Design review of an antibody Fv against a methyltransferase DNA binding domain protein

The starting design is an antibody Fv whose VH loops lie across a helical face of the target, while its VL loops reach the edge of that face and a neighboring loop. The target is a methylated-DNA-[protein]-cysteine S-methyltransferase DNA binding domain-containing protein from Planctomycetaceae, possibly one domain of it. All structures and binding effects here come from computation, not experiment.

Target sequence: MASTRAPAVAEVLWELKRADKLATYCNIATRAGFSAGANGRAMITCMKTIRRDWPHLQWWRAIRDDRTVLAGEHAEELEEWGATITPSEEDRVLVEFDEETKLMIWNEDGSQELANASDDDSEDNDEGGEEE

Starting design: VH: EVQLVQSGAEVKKPGSSVKVSCKASGGTFNRAVISWVRQAPGQGLEWMGVILVLRGRTNYAQKFQGRVTITADESTSTAYMELSSLRSEDTAVYYCARLKEGSPGLFGMYYWGQGTLVTVSS VL: NFMLTQPHSVSESPGKTVTISCTRSSGSFKGNYVQWYQQRPGSAPTTVIYDYSKRPSGVPDRFSGSIDSSSNSASLTISGLKTEDEADYYCQSLDGSTDYVVFGGGTKLTVL

The two are predicted to dock like this:
């Protein structure tokens, strides 16, 4: 069976597009039913598939948990959207935006309210896993 | 080997509602993406809306906003389209269509139902 | 908000090649959002091309699709025409701002 991660992330990105919000890798992965893995590894893999196969979905709405993205196209989309882009380490930039109104957070039951989901909890779920 | 089988033809009076079913077999229904398309006699195809079954998310064409409701029942692998406040202009064949599993393009149509004729007569 | 324009009808002889155009009035085509549907009289539509150029299982390779970005058009090409290809053909795209599906007006193909 082909992986179901990328299609599930695509549906979450569609939710973000309709809400005009951003979300972190950890929260997106949790919403889609999996762990983002160490340093967002599983989400990075999904995002490669998303950019190839679902270009109409605004892939750039997914940002790293530390609020950074790669410089270049990702940063350009966010700046055009209205974020403030500040240089960070190496090829990364910091994304500054009105998190109070524009960061999507889902609570534990999946409703849109609050979540301080831990990246560490997400990593534990994916450490031994392979794609299924 | 996805198949979509729709409910039978209906004759309705203006002002009433119709609910058309679309039973899916094959594939994984809880991840299905199902669109509804209608075709008035002698006319082209007209998209009505879509449901993403996993979370029940819908998107409806502006023309049908407020009159159409698309739903899905995972226990029976069946999608439904309900159109209210029927008018004679709603006389059409109504199709359900399903996206290919794992396919790019979130709202494409790959598998088609056989169609359901709904006649709204005064 | 855009329209997809197809010729109302096209005709060609058996064995020949026909191309049906689908021109987008504004914005650019995205390949993932171009589909082509065949509808024989009295029948439900069937998908003959998805993702601008891919064929479903069972669709012969004489059906092909392409995009020409310079003219902002997609094309369905049917080579080796057979009488069974006589049908209405619809293109479809996506309005990326609303995520609405948009169909072209349809093209009646006659095989003479």

Numbering runs sequentially along each chain, not by an antibody scheme, and binder residues are marked VH or VL. Target Trp14 is central, surrounded by VH Leu52, Arg57, Asn59, Leu106 and Phe107 and hydrogen bonded to VL Asp99. The target's Glu11, Glu15, Lys17 and Arg18 flank it on the same helix. To one side, VH Pro104 and VL Tyr33 cover the target stretch from Asp53 to His56. Each round modifies the best design so far, called the parent.

Round 1 changes VH arginine 57 to lysine in CDR-H2. The arginine rests on target Trp14 and pairs with Glu15, but lies near the target's Arg31. The substitution is predicted to improve binding and is carried forward. Lysine lies against target Glu15, and VH Leu106 gains contact with target His56. Less repulsion from target Arg31 may outweigh the lost salt bridge.

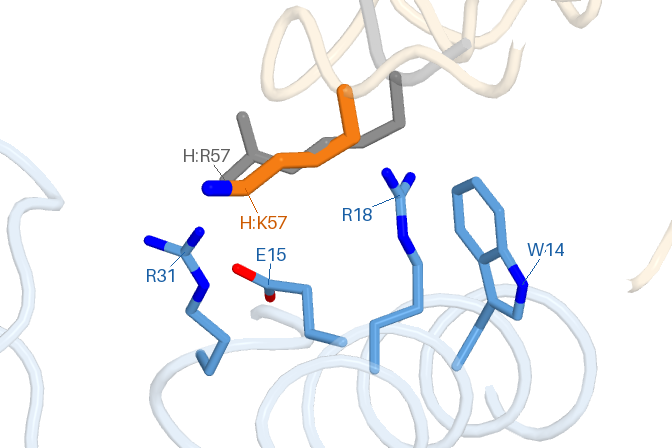
VH arginine 57 to lysine, with the old side chain gray, the new one orange and target Trp14, Glu15, Arg18 and Arg31 blue. These views use one predicted model apiece and draw its polar contacts as dashes; some don't hold up in repeat predictions, and the text doesn't count them.

Round 2 changes VH leucine 52 to glycine, arginine 55 to threonine and lysine 57 to aspartate. On the target, the leucine touches Glu11 and Trp14, the arginine bonds to the Arg31 backbone, and the lysine meets Glu15. Predicted binding is about the same, so the parent stays. Glycine gives up most of the packing, while threonine reaches target Glu11 and Glu15 and aspartate forms a salt bridge with target Arg18. Gains and losses may cancel.

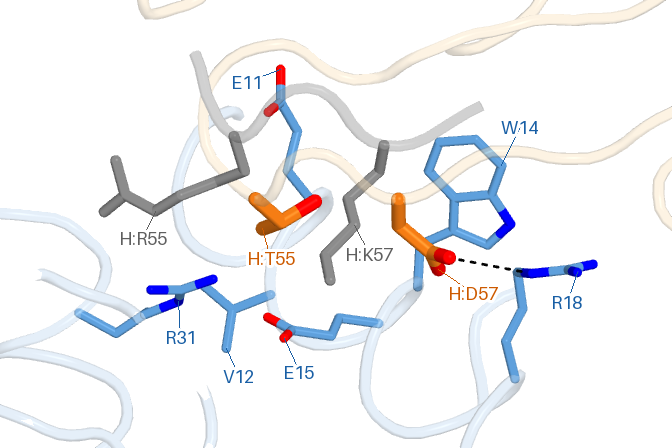
VH arginine 55 to threonine and lysine 57 to aspartate, near target Glu11, Glu15, Arg18 and Arg31.

Round 3 takes VH leucine 52 to arginine, where the leucine lies against target Glu11 and Trp14. This is a far poorer predicted binder, with no reliable bound arrangement. Since glycine is tolerated in round 2, the likely problem is forcing a long, charged side chain against the tryptophan.

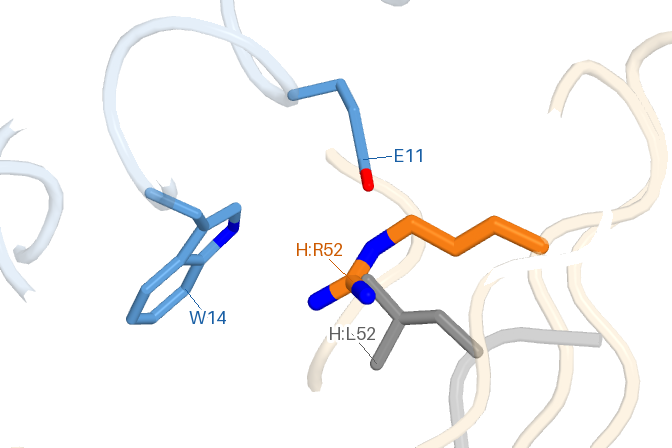
VH leucine 52 to arginine, beside target Glu11 and Trp14.

Round 4 combines VH leucine 52 to isoleucine with serine 103 to methionine and phenylalanine 107 to leucine in CDR-H3. The original leucine and phenylalanine flank target Trp14, and the serine grazes target Trp54. Together they are predicted to impair binding severely. The complex cannot be modelled with confidence, so a poorer fit around Trp14 is only a possibility.

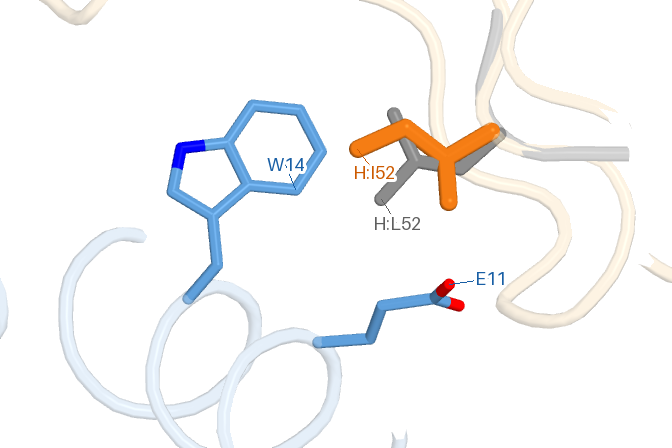
VH leucine 52 to isoleucine, overlaid on the parent's pose by target Glu11 and Trp14.

Round 5 changes only VH phenylalanine 107 to asparagine, replacing a ring that rests on target Trp14. The substitution is predicted to diminish binding sharply, and no dependable pose emerges. A small polar amide probably cannot replace a broad nonpolar surface against the indole ring.

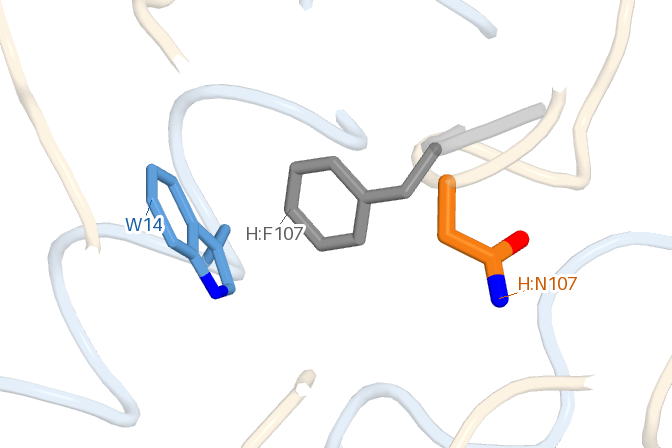
VH phenylalanine 107 to asparagine, overlaid on the parent's pose by target Trp14.

Round 6 alters another neighbor of target Trp14, taking VH asparagine 59 to tyrosine in CDR-H2. The variant is a much poorer predicted binder and its placement is uncertain. Although aromatic rings often pair well with tryptophan, this position may lack room for one.

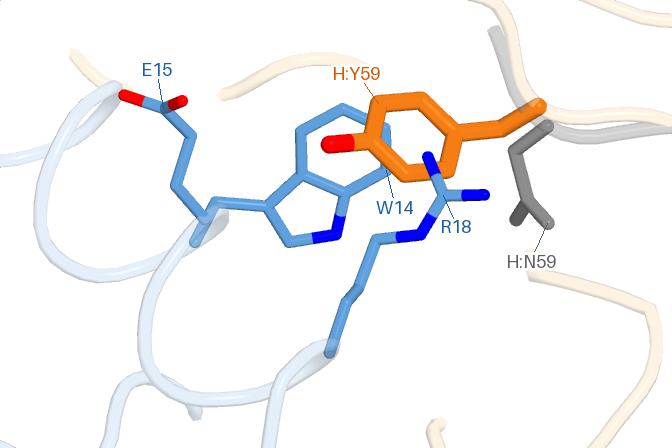
VH asparagine 59 to tyrosine, overlaid on the parent's pose by target Trp14, Glu15 and Arg18.

Round 7 changes VL tyrosine 33 to serine in CDR-L1. The tyrosine covers target Trp54, Pro55 and His56 and hydrogen bonds to the histidine. This is predicted to impair binding greatly, leaving no trustworthy pose. Serine keeps a hydroxyl but presumably lacks the reach and surface to hold this loop.

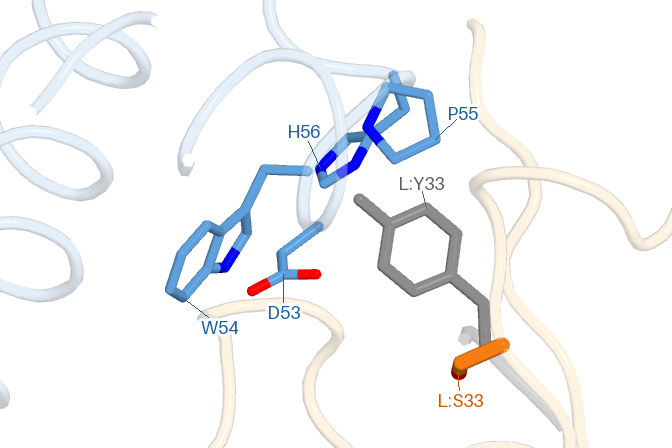
VL tyrosine 33 to serine, overlaid on the parent's pose by target Asp53 through His56.

Round 8 joins VH lysine 57 to tyrosine with VL asparagine 32 to arginine and VL glycine 96 to lysine. The old lysine touches target Glu15, the asparagine bonds to the target Asp53 backbone, and the glycine's backbone bonds to target Lys17. A far poorer predicted binder results, without a settled pose. Every replacement is bulkier, so crowding is plausible, but none is tested alone.

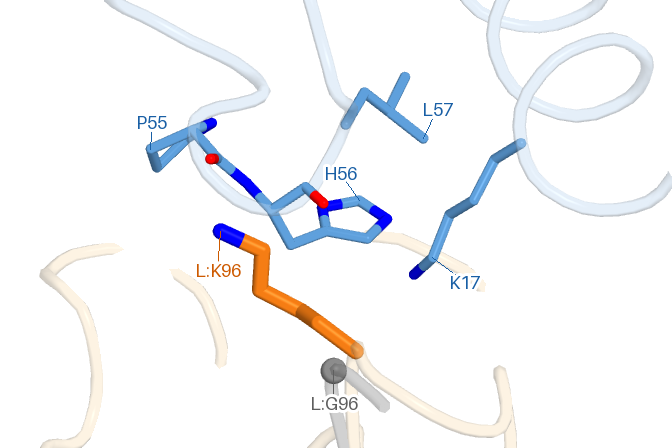
VL glycine 96 to lysine, overlaid on the parent's pose by target Lys17, Pro55, His56 and Leu57.

Round 9 changes VH arginine 31 to tryptophan, arginine 55 to glutamate and lysine 57 to tyrosine. The first, in CDR-H1, only brushes target Ala8 and Glu11, while the others meet target Arg31 and Glu15 respectively. The set is predicted to diminish binding greatly, with no reliable contacts to explain why. VH Tyr57, shared with round 8, is an unproven suspect.

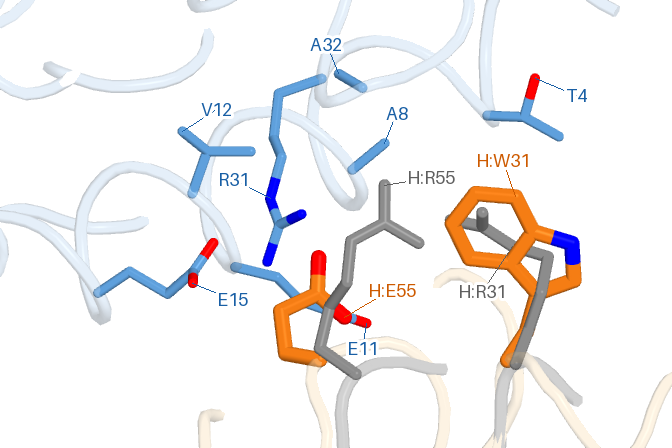
VH arginine 55 to glutamate and arginine 31 to tryptophan, overlaid on the parent's pose by target Ala8, Glu11, Glu15 and Arg31.

Round 10 takes VH arginine 31 to aspartate, VL asparagine 32 to serine and VL aspartate 99 to serine. The arginine skims the target helix and the asparagine bonds to the target Asp53 backbone, while VL Asp99 in CDR-L3 bonds to target Trp14 and pairs with Lys17. This variant is a much poorer predicted binder and cannot be placed reliably. Losing the aspartate's polar anchor is one plausible cause.

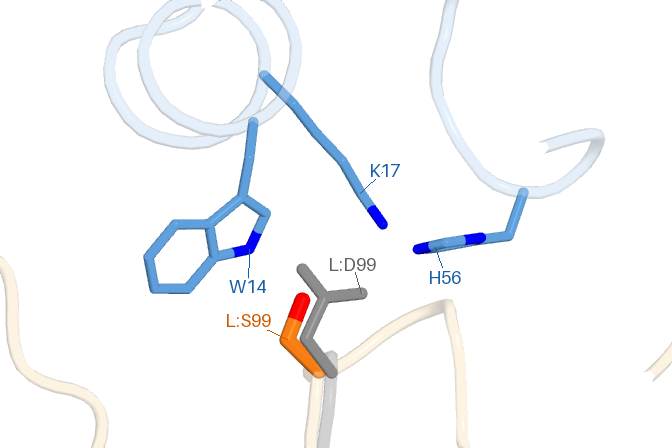
VL aspartate 99 to serine, overlaid on the parent's pose by target Trp14, Lys17 and His56.

Round 11 changes VH arginine 55 to asparagine, VH phenylalanine 107 to tyrosine and VL leucine 94 to valine. The old residues contact target Arg31, Trp14 and His56 respectively. The combination is predicted to impair binding severely, and the pose is unresolved. Burying a hydroxyl beside Trp14 could be costly, though either other substitution may contribute.

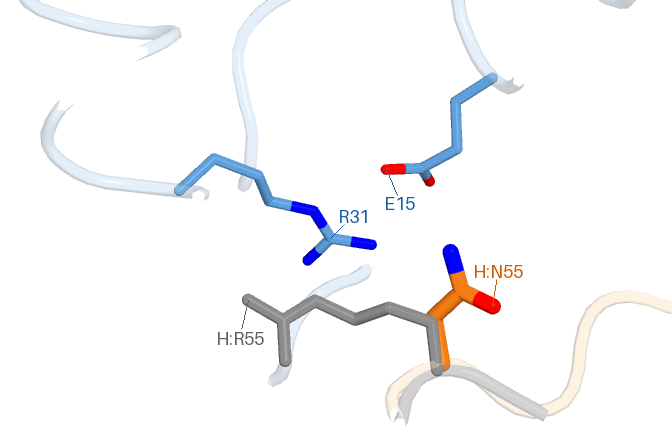
VH arginine 55 to asparagine, overlaid on the parent's pose by target Glu15 and Arg31.

Round 12 combines VH lysine 57 to threonine with leucine 99 to lysine and proline 104 to lysine in CDR-H3. The old lysine touches target Glu15, the leucine has no consistent partner, and the proline lies on target Asp53 and Trp54. The set is predicted to boost binding greatly and becomes the parent. In a shifted pose, VH Thr57 meets target Trp14 and Arg18, while VH Lys99 and Lys104 form salt bridges with target Glu11 and Asp53 respectively. VH Arg31 replaces VH Arg55 in bonding to the target Arg31 backbone. Matching the acidic sites probably helps, but the credit belongs to the set.

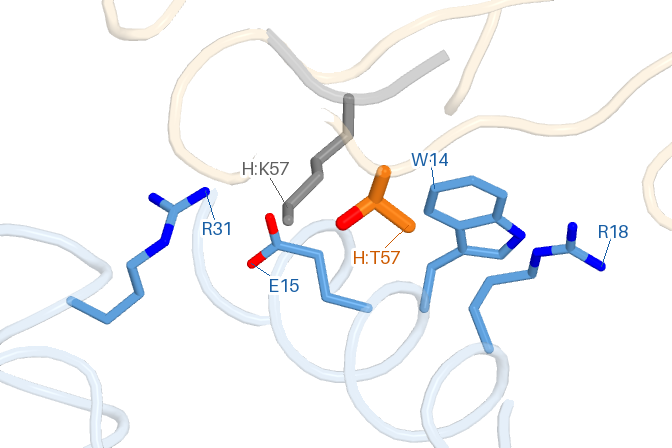
VH lysine 57 to threonine, among target Trp14, Glu15, Arg18 and Arg31.

Round 13 changes VH glycine 102 to arginine, lysine 104 to glutamate and leucine 106 to phenylalanine. On the target, the glycine grazes Thr4 and Pro7, the lysine pairs with Asp53, and the leucine rests on Ala10 and Glu11. The result is a far poorer predicted binder. Arginine adds little, and phenylalanine spreads onto target Trp14, Trp54, His56 and Leu57. Glutamate, however, faces target Asp53, whose backbone loses its bond to VL Tyr33. Charge repulsion may outweigh the broader packing.

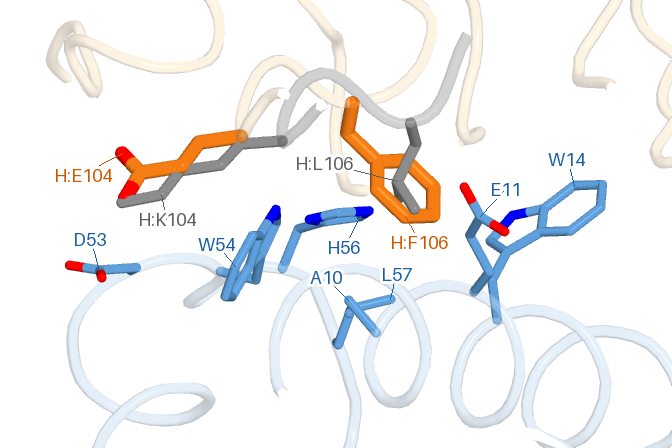
VH leucine 106 to phenylalanine and lysine 104 to glutamate, near target Glu11, Trp14, Asp53 and Trp54.

Round 14 takes VH arginine 55 to leucine, VH lysine 104 to isoleucine and VL tyrosine 33 to leucine. In this parent the arginine touches target Trp106, and the other two engage target Asp53 and Trp54. These substitutions are predicted to diminish binding. VH Leu55 finds target Glu11, Val12 and Arg31, but isoleucine packs without a salt bridge and VL Leu33 loses steady contact. A looser hold around target Asp53 is the likely cost.

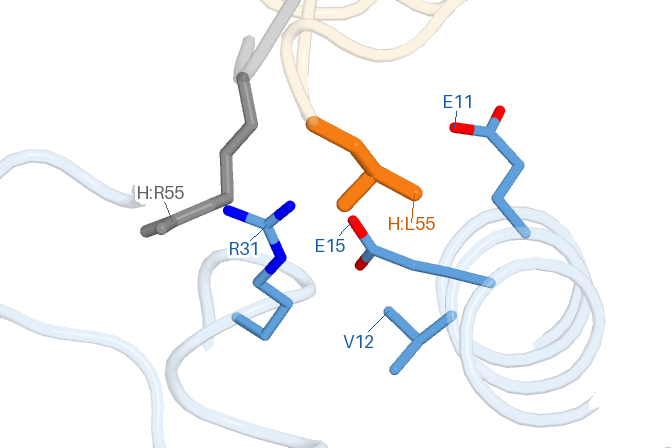
VH arginine 55 to leucine, with the parent overlaid on the new pose by target Glu11, Val12, Glu15 and Arg31.

Round 15 changes VH alanine 32 to asparagine, VH arginine 55 to serine and VL serine 53 to asparagine. Only the arginine has a steady partner, target Trp106. The variant is a better predicted binder, and all three substitutions are kept. VH Ser55 hydrogen bonds to target Glu15 and touches Gln112, VH Thr57 bonds to that glutamine, and VH Leu54 reaches target Gly110. Neither asparagine engages the target, so a closer CDR-H2 fit is the likeliest explanation, though the serine is not tested alone.

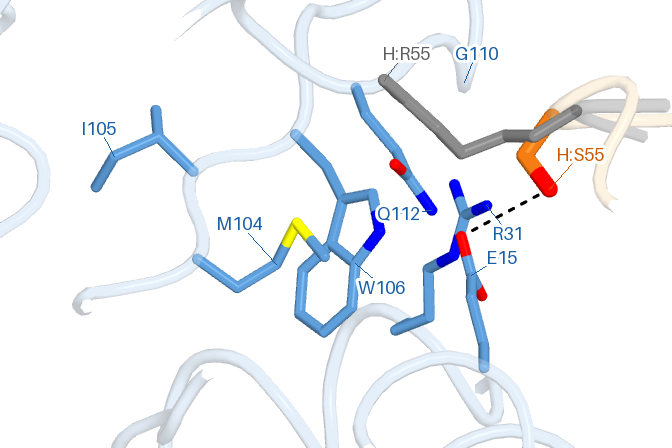
VH arginine 55 to serine, near target Glu15, Arg31, Trp106, Gly110 and Gln112.

Round 16 combines VH glycine 102 to aspartate with VL asparagine 32 to lysine and VL tyrosine 33 to phenylalanine. The glycine skims target Ser3, Thr4 and Pro7, the asparagine brushes target His56, and the tyrosine bonds to the target Asp53 backbone while resting on Trp54. This is predicted to impair binding. Aspartate contacts target Thr4, lysine hardly reaches the target, and phenylalanine touches Asp53 without bonding. The missing hydroxyl may matter, as may a lost bond between VH Ser55 and target Glu15.

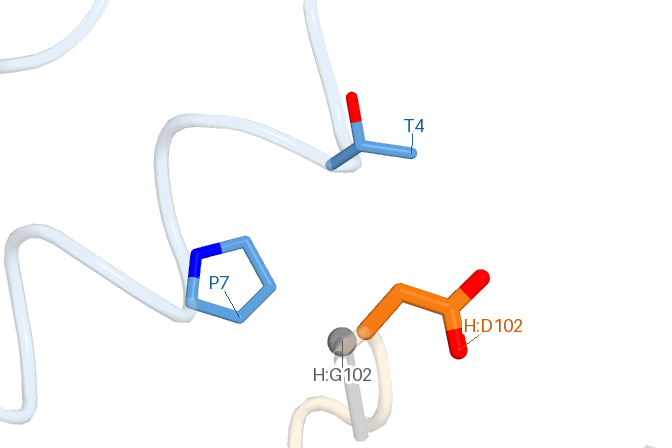
VH glycine 102 to aspartate, beside target Thr4 and Pro7.

Round 17 changes VH lysine 99 to asparagine, VH serine 103 to valine and VL asparagine 32 to serine. The lysine pairs with target Glu11, while the others graze target Pro7 and His56 respectively. A much poorer predicted binder results. None of the new side chains makes substantial contact, and VH Ser55 loses its bond to target Glu15. Removing the Glu11 salt bridge is the most plausible cause.

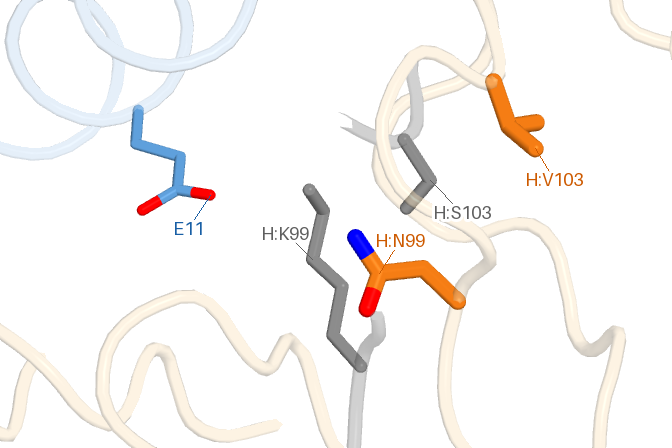
VH lysine 99 to asparagine and serine 103 to valine, with target Glu11.

The best design overall is the round 15 variant, a far better predicted binder than the start. It carries VH Asn32, Ser55, Thr57, Lys99 and Lys104 with VL Asn53, and its interface is modelled with confidence.

Final design: VH: EVQLVQSGAEVKKPGSSVKVSCKASGGTFNRNVISWVRQAPGQGLEWMGVILVLSGTTNYAQKFQGRVTITADESTSTAYMELSSLRSEDTAVYYCARKKEGSKGLFGMYYWGQGTLVTVSS VL: NFMLTQPHSVSESPGKTVTISCTRSSGSFKGNYVQWYQQRPGSAPTTVIYDYNKRPSGVPDRFSGSIDSSSNSASLTISGLKTEDEADYYCQSLDGSTDYVVFGGGTKLTVL

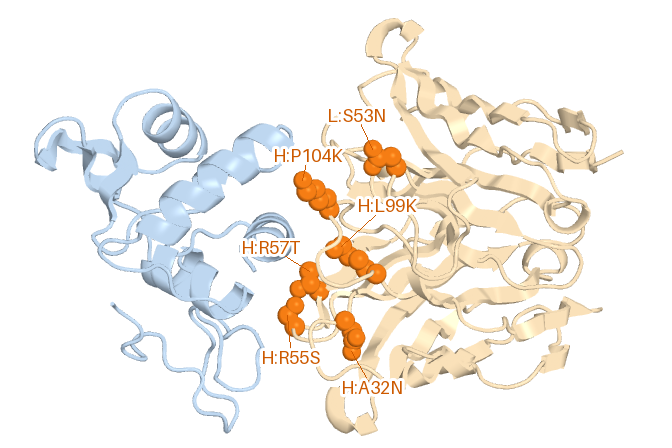
The whole final complex, with the target pale blue, the binder pale orange and side chains that differ from the start as orange spheres.

The predictions favor a close fit around target Trp14, with nonpolar VH Leu52 and Phe107, compact VH Asn59, and acidic VL Asp99, which also pairs with target Lys17. They favor positive charge at VH 99 and 104, facing target Glu11 and Asp53, and tyrosine at VL 33, offering a ring to target Trp54 and a hydroxyl to the Asp53 backbone. Small hydroxyl side chains at VH 55 and 57 suit the polar patch around target Glu15 and Gln112. Many of these preferences rest on grouped substitutions.

The clearest things to avoid, each tested alone, are arginine at VH 52, tyrosine at VH 59, and small polar replacements for the rings at VH 107 and VL 33. The grouped results also argue against an acid opposite target Asp53, and against trading salt bridges or hydrogen bonds for extra hydrophobic contact.